# Reshaping a nanobody against 7,8-dihydroneopterin aldolase

The target is 7,8-dihydroneopterin aldolase from Hyphomicrobiales.

Target sequence: MQLARWIRGASGARAMIDFPARALDLKTTRSRRVDKVVLKDLSIFARHGLFDAEAELGQRFFIDVEIGADLSVAEERDDADGTIDWADLVETVTKAFTERRYKLVEAAANAVAAAVFVKFRIAQRVRVEIRKPSAPIEAIFSHTAIIVERERPRF

Starting nanobody, numbered sequentially along the chain: QVQLVESGGGSVQAGGSLRLSCAASGQTLSDYAMGWFRQAPGKEREGVAALFHVYGAAYYADSVKGRFTVSLDNAKNTVYLQMNSLKPEDTALYYCAAAPIFSDLDVRPEKFDYWGQGTQVTVSA

The predicted pose of the binder on its target:
């Protein structure tokens, strides 16, 4: 039992410590900010796939695109030049996904990511997910999917 | 294997234009990512332009954007670098390079497997 510690003379009450605002004390460069622009569940009919039946009949795909960018200029200036137009994004993704047939969904996903970087100079990162619910596999599932993540090509 | 041969270098006054060519033998360039790089004396090699032909995508270094254009002629199996509004700072040995199309979109020089011998571009004031 530690009752002897309770009789150690008159210690003062613990003072509350206020911390000042830390912005000036840290003297740090702000970390690169990565905001997100998101297009989710874009439904596109296309003929991608390894099998001849897929090329002949086609199927519906669902595409998510998530773009990492610093949107601080758009937010500070309330200016469309500092962000990504949703209509342009839909058009860019649709064109890249449908303008040629790929045997592998991985290649189609790469094409979409490349097109985003060409069209949108502010884009620093892109995640592309392509879902294939009608994959010709004799099993029960919601879908198969490919996810690619790419950084903007830099020299 | 891919063999790359550059041509079209030379001397030009500032403000002028040159077109570099990179002809490939042994393989079809449309199966590859193509890059143009340059190295000035005493400097590290730097990327200038890249072409991912299968995706229809071209990328440029900030220092050449708007002045240089990369393209591919499939019939001639040749990639071009059109250089307009040339500046003395563009003086360098220019290299063509190729990488398998299965690379990610990374255009750093260590991603490129095949290199030409280079062609000199000299821009006088």
């Amino acid at each position: 039992m530690q009752l002897a510690r309770w009789i150690r003379g008159a210690s003062g009450a613990r003072a509350m410590i206020d911390f000042p605002a830390r912005a000036l004390d840290l003297k740090t460069t702000r970390s690169r900010r990565v905001d997100k622009v998101v297009l989710k569940d874009l439904s596109i009919f296309a003929r991608h796939g390894l099998f001849d039946a897929e090329a002949e009949l086609g199927q519906r795909f669902f595409i998510d695109v998530e773009i990492g960018a610093d949107l601080s200029v758009a937010e500070e200036r309330d200016d469309a030049d500092g962000t990504i137009d949703w209509a342009d994004l839909v058009e860019t993704v649709t064109k890249a996904f449908t303008e040629r047939r790929y045997k592998l969904v991985e290649a189609a996903a790469n094409a979409v990511a490349a097109a985003v970087f060409v069209k949108f100079r502010i884009a620093q990162r892109v995640r592309v997910e392509i879902r294939k619910p009608s994959a010709p596999i004799e099993a029960i599932f919601s879908h198969t999917a490919i996810i690619v993540e790419r950084e903007r090509p830099r020299f | 294997q891919v063999q790359l041969v550059e041509s079209g270098g030379g001397s030009v006054q500032a403000g002028g234009s040159l077109r570099l060519s990179c002809a490939a033998s042994g393989q079809t360039l449309s199966d590859y990512a193509m890059g143009w790089f340059r190295q000035a004396p005493g400097k590290e090699r730097e990327g200038v332009a890249a072409l991912f032909h299968v995706y229809g995508a071209a990328y440029y270094a900030d220092s050449v954007k708007g002045r240089f254009t990369v393209s591919l002629d499939n019939a001639k199996n040749t990639v071009y670098l059109q250089m307009n509004s040339l500046k003395p700072e563009d003086t360098a040995l220019y290299y063509c390079a190729a990488a398998p199309i299965f690379s990610d979109l990374d255009v750093r020089p260590e991603k490129f497997d095949y290199w030409g011998q280079g062609t000199q571009v000299t821009v006088s004031a």

Every structure and every effect on binding here is a computed judgement of a modelled interface, not a measurement.

## CDR2 and CDR3 at the target's C-terminal end

What happens when the starting binder takes the swaps Y59R/L105A/V107M?

Prediction: The combination is strongly deleterious. Binder Tyr59 in CDR2 originally hydrogen-bonds to the backbone of target Ala114 and rests against Phe117, Val118, Pro153 and Phe155. In CDR3, Leu105 and Val107 cover overlapping parts of this largely nonpolar surface. The variant cannot be placed reliably on the target. Adding a charge while shrinking the leucine plausibly spoils the fit, though no single swap can be blamed.

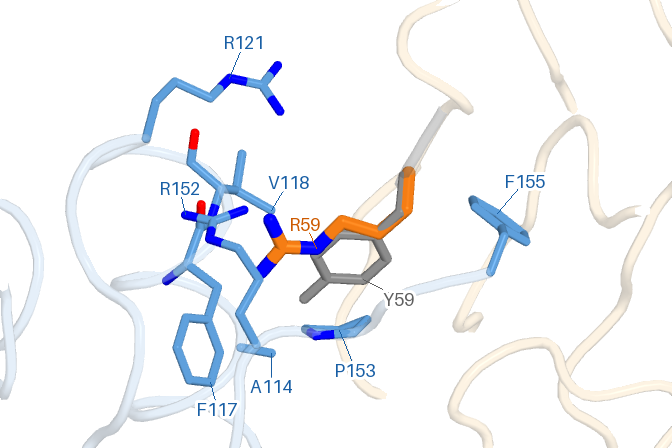
Y59R overlaid on the earlier pose near target Phe117, Val118 and Pro153, with the old side chain gray, the new one orange and target residues blue. In every panel, a dashed line is a polar contact in that particular model; the text counts only contacts that most of the models share.

Again from the starting design, how does Y59W/D104Q/L105F fare?

Prediction: This set is also highly deleterious, and the start remains the running best. Binder Asp104 lay against target Arg150, while Leu105 touched Ala114, Phe117, Arg150 and Pro153. No dependable binding mode emerges for the variant. Larger rings at positions 59 and 105 may crowd each other, and glutamine gives up a negative charge beside the arginine.

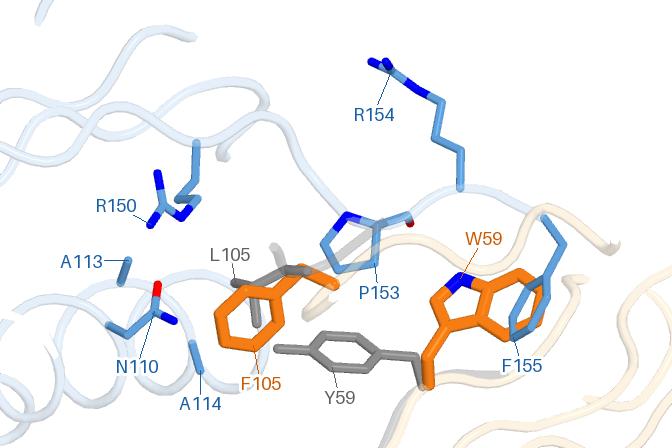
L105F and Y59W overlaid on the earlier pose, near target Ala114, Arg150, Pro153 and Phe155.

## CDR1

What does S30Y do in the binder's CDR1?

Prediction: The swap is beneficial. Ser30 made no lasting contact, whereas Tyr30 hydrogen-bonds to Arg100 in a target loop. The longer side chain seems to carry a hydroxyl across a gap that serine could not span. Elsewhere, binder Ser103 gains a backbone hydrogen bond to target Arg150. S30Y is carried forward as the running best.

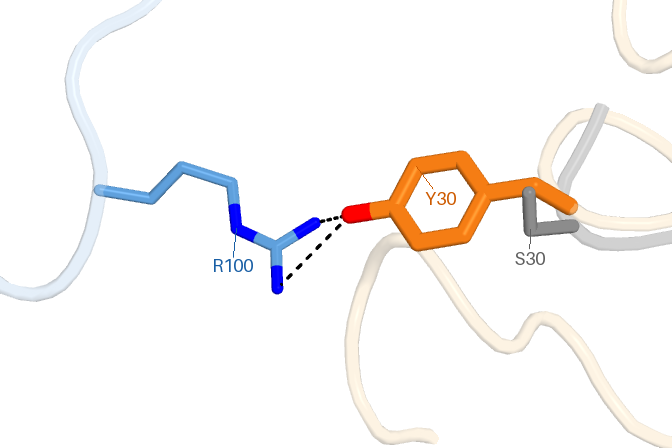
S30Y shown with target Arg100.

## CDR2 along the target helix

With Tyr30 in place, what is the effect of Y59L?

Prediction: Leucine here is deleterious. Binder Tyr59 hydrogen-bonded to the target's Ala114 backbone and covered Phe117, Val118 and Pro153, but Leu59 reaches only Pro153. The salt bridge from binder Asp62 to target Arg121 disappears too, as does the new Ser103 bond. Being nonpolar is apparently not enough: the position seems to need the reach and flat face of a ring.

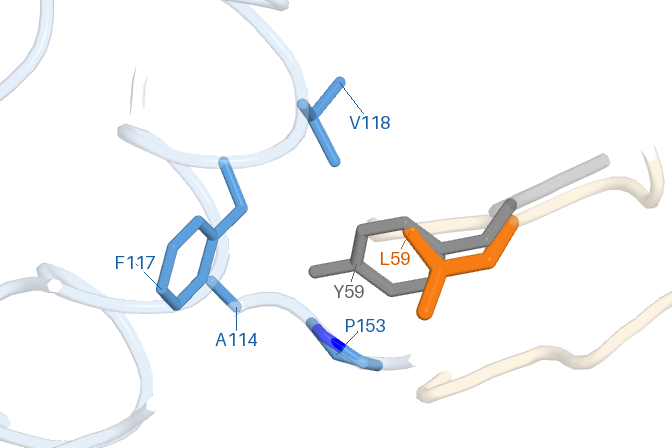
Y59L beside target Ala114, Phe117, Val118 and Pro153.

And what about Y55L, at a nearby CDR2 tyrosine?

Prediction: The effect is severely deleterious, and Tyr55 stays. This binder residue hydrogen-bonded to target Asn110 and lay along the helix at Asn110, Ala111 and Ala114. With leucine, the complex has no trustworthy arrangement. Alanines leave a shallow surface on a helix, which a broad ring probably covers better than a short, branched chain.

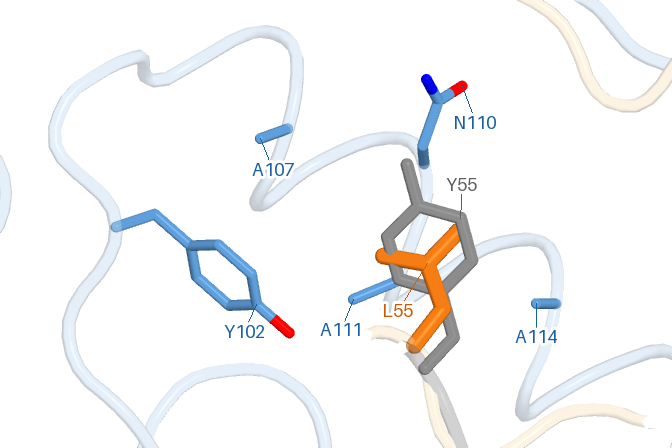
Y55L with target Tyr102, Asn110, Ala111 and Ala114.

How does the binder respond to V54G/Y59F/V107I?

Prediction: Together, these swaps are beneficial. Val54 had a backbone hydrogen bond to target Arg100, and Gly54 has such bonds to both Arg100 and Tyr102. Phe59 gives up the bond to Ala114 but keeps its ring against Phe117, Val118 and Pro153. Ile107 meets the same target residues as valine did: Pro153, Arg154 and Phe155. Binder Asp62 loses its salt bridge to target Arg121, evidently an affordable cost. This trial cannot divide the credit, and all three swaps enter the running best.

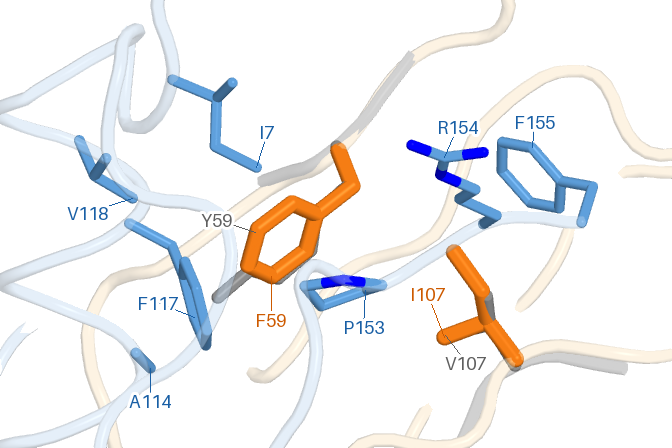
Y59F and V107I near target Phe117, Val118 and Pro153 to Phe155, with the old binder overlaid on the new pose.

What follows from adding Y55S/A57I/D104Q?

Prediction: The result is strongly deleterious, so none is kept. Binder Tyr55 spanned target Tyr102, Asn110, Ala111 and Ala114, while Ser55 only grazes Glu99 and Tyr102. Ile57 presses on Ala114 and Ala115, where alanine hardly reached the helix, and Gln104 keeps just a faint touch on Arg150.

The binder also shifts. Its Tyr30 and Phe59 gain contacts, but Gly54 loses its bond to target Arg100, Ala50 leaves Phe155 and Ile107 leaves Arg154. Losing the Tyr55 ring is a plausible cause, although the other swaps may contribute.

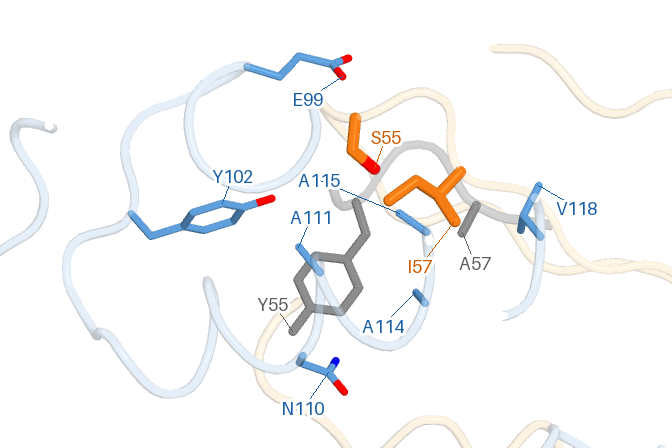
Y55S and A57I among target Glu99, Tyr102, Asn110, Ala114 and Ala115.

## CDR3 and position 54

Where does G54A/F102V/R108T leave the design?

Prediction: It comes out roughly neutral, and the running best is unchanged. Binder Ala54 only brushes target Arg100 and Tyr102, without glycine's backbone bonds. In CDR3, Phe102 touched target Leu104, whereas Val102 skims Asn110. Position 108 stays at the fringe of target Arg154 and Phe155 with either side chain. Unless the effects cancel, the lost contacts contribute little.

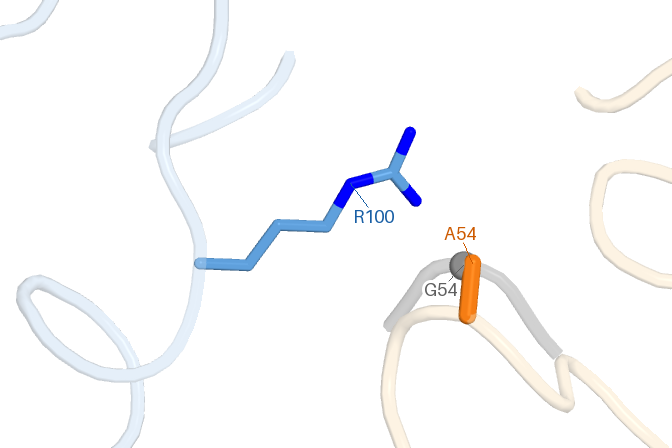
G54A shown with target Arg100.

What does L105T do on its own?

Prediction: This single CDR3 swap is sharply deleterious. Binder Leu105 sat among target Ala113, Ala114, Phe117, Arg150 and Pro153, where the helix meets the C-terminal stretch. With threonine, the model finds no convincing way to seat the binder. A shorter, polar side chain would likely underfill this site and bury a hydroxyl among mostly nonpolar atoms.

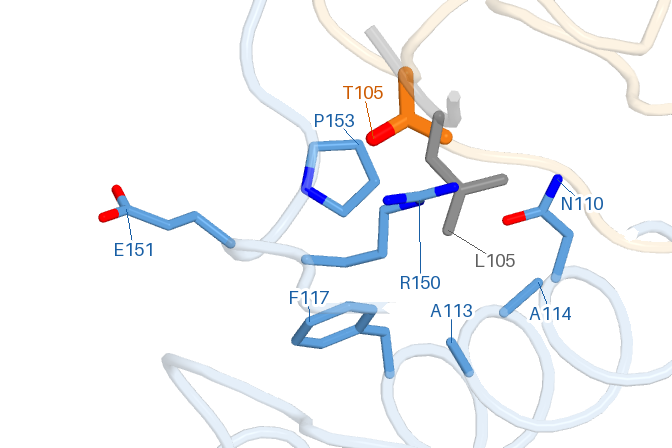
L105T overlaid on the earlier pose, among target Ala113, Ala114, Phe117, Arg150 and Pro153.

What if G54V restores the binder's original valine?

Prediction: The reversal is beneficial and becomes the running best. Gly54's backbone bonds to target Arg100 and Tyr102 give way to side-chain contact between Val54 and Arg100. Arginine has a hydrocarbon stem beneath its charged tip, and a branched nonpolar group can rest against it. This suggests that the earlier three-swap gain came from Y59F, V107I or both, rather than from glycine.

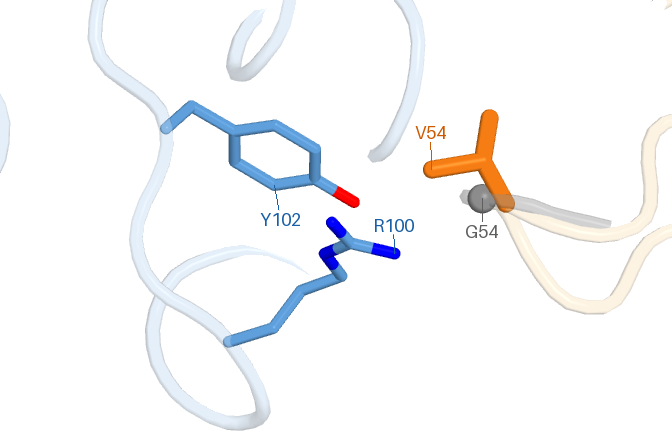
G54V beside target Arg100 and Tyr102.

And what if I107V restores the original residue in CDR3?

Prediction: This reversal is deleterious, so Ile107 is retained. Isoleucine contacted target Pro153, Arg154 and Phe155, but valine misses Arg154. The binder's framework residue Phe37 also loses touch with Phe155. With the swap isolated, isoleucine's extra carbon appears useful, perhaps because it holds the target's tail snugly against the framework.

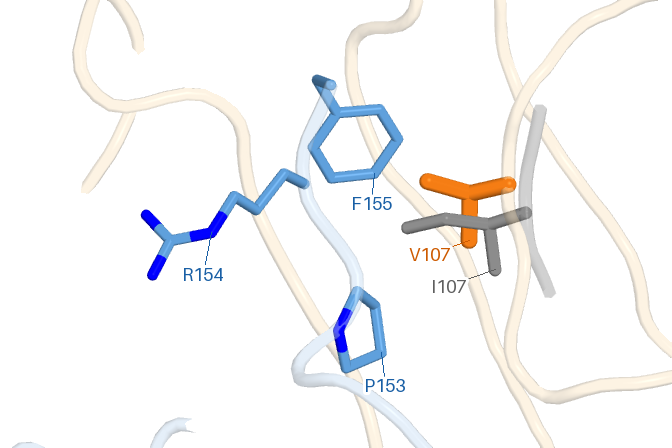
I107V near target Pro153, Arg154 and Phe155, with the old binder overlaid on the new pose.

## Across the CDR2 and CDR3 loops

How does Y55L behave in the current running best?

Prediction: It is deleterious again, though less drastically. Binder Tyr55 covered target Tyr102, Asn110, Ala111 and Ala114, and Leu55 retains only Ala111. Other binder residues suffer too: Tyr30 loses its hydrogen bond to target Arg100, Ala61 leaves Phe155, and Leu105 leaves Ala113. Tyr55 has no hydrogen bond to lose in this background, which points to the breadth of its ring as the main asset.

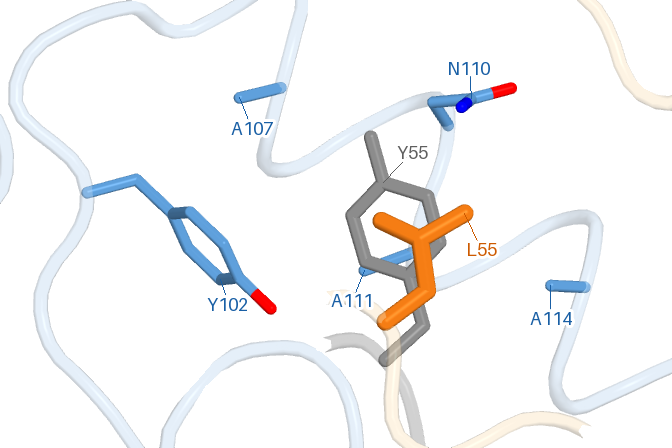
Y55L against target Tyr102, Asn110, Ala111 and Ala114.

What comes of lengthening binder position 54 with V54I?

Prediction: The swap is about neutral, and valine stays. Ile54 leans on target Arg100 as valine did and adds a backbone hydrogen bond to it. Next door, binder Tyr55 regains its bond to target Asn110 but slips off Ala114. Either branched side chain seems to serve, and extra hydrogen bonds do not automatically improve a design.

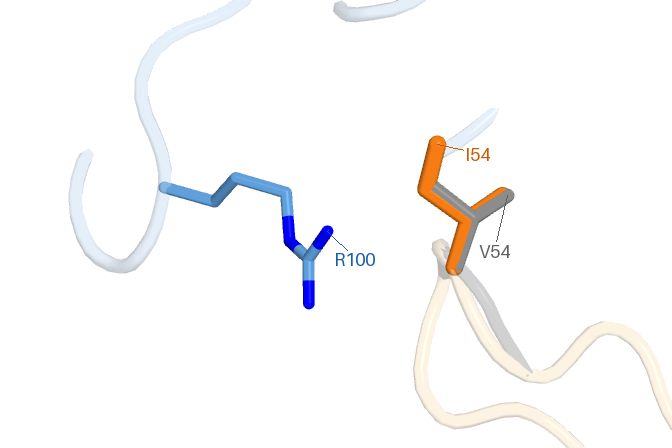
V54I beside target Arg100, with the old binder overlaid on the new pose.

Does F102Y in the binder's CDR3 change anything?

Prediction: Very little changes, making this a neutral swap that is not carried forward. In this background, neither Phe102 nor Tyr102 keeps up contact with the target, so the added hydroxyl appears to have no partner there.

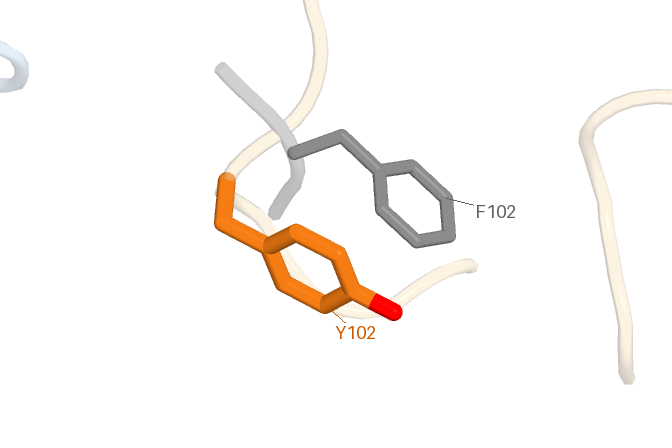
F102Y, with no target residue near enough to be drawn.

What is the effect of L105T now that Val54 is back?

Prediction: Once more, it is strongly deleterious. Binder Leu105 occupied the same site between target Ala113, Ala114, Phe117, Arg150 and Pro153, and threonine again leaves the binder's placement uncertain. The same result in two backgrounds supports the reading that leucine is a hydrophobic anchor.

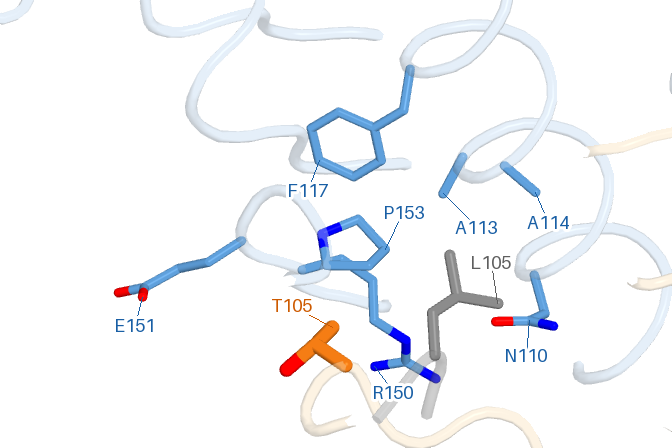
L105T among target Ala113, Ala114, Phe117, Arg150 and Pro153.

How does the running best handle Y55L/F59L/S103A?

Prediction: The trio is heavily deleterious and is set aside. Binder Tyr55 lay along the target helix, Phe59 covered Phe117, Val118 and Pro153, and Ser103 made a backbone hydrogen bond to Asn110. No reliable complex is modelled for the variant. Leucine at either 55 or 59 was already unfavorable alone, so removing both rings is the likely problem. The role of S103A is unresolved.

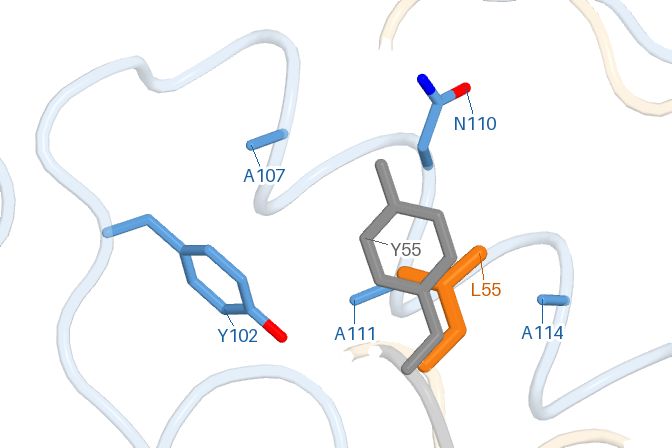
Y55L near target Tyr102, Asn110, Ala111 and Ala114.

## The whole interface

The best design overall carries S30Y/Y59F/V107I. It is predicted to be a large improvement on the start, with a confidently modelled interface.

Final sequence: QVQLVESGGGSVQAGGSLRLSCAASGQTLYDYAMGWFRQAPGKEREGVAALFHVYGAAFYADSVKGRFTVSLDNAKNTVYLQMNSLKPEDTALYYCAAAPIFSDLDIRPEKFDYWGQGTQVTVSA

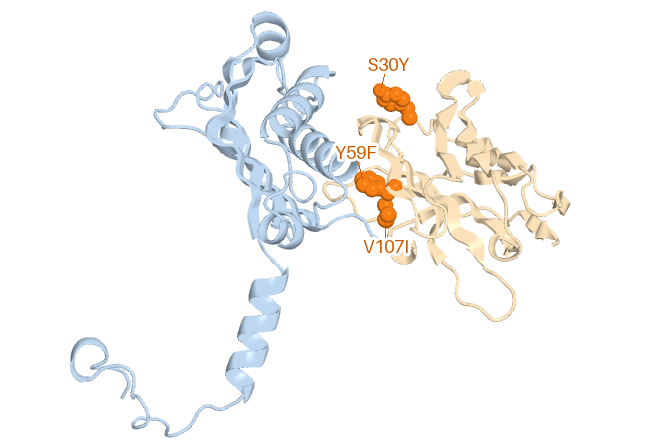
The final complex, with the target pale blue, the binder pale orange and the side chains that differ from the start as orange spheres.

The predictions favor a close-fitting, mostly nonpolar cover over the target's helix and C-terminal tail. At its center, they favor leucine at binder position 105, against target Ala113, Ala114, Phe117, Arg150 and Pro153. Aromatic rings flank it: Tyr55 over target Asn110, Ala111 and Ala114, and phenylalanine or tyrosine at 59 over Phe117, Val118 and Pro153. On the tail, isoleucine is preferred to valine at 107, while binder Phe37, Ala50 and Ala61 gather around target Phe155.

At target Arg100, the predictions favor a long hydrogen-bonding side chain such as binder Tyr30, along with valine or isoleucine at 54. Binder positions 102 and 108 look more tolerant. Asp104 beside target Arg150 is sensible to keep, though it was never changed alone.

The predictions argue against replacing the CDR2 rings with leucine, putting a small polar residue at 105, or trading side-chain fit for backbone hydrogen bonds at 54. Arginine or tryptophan at 59 also deserves caution, although each was tried only alongside changes to Leu105.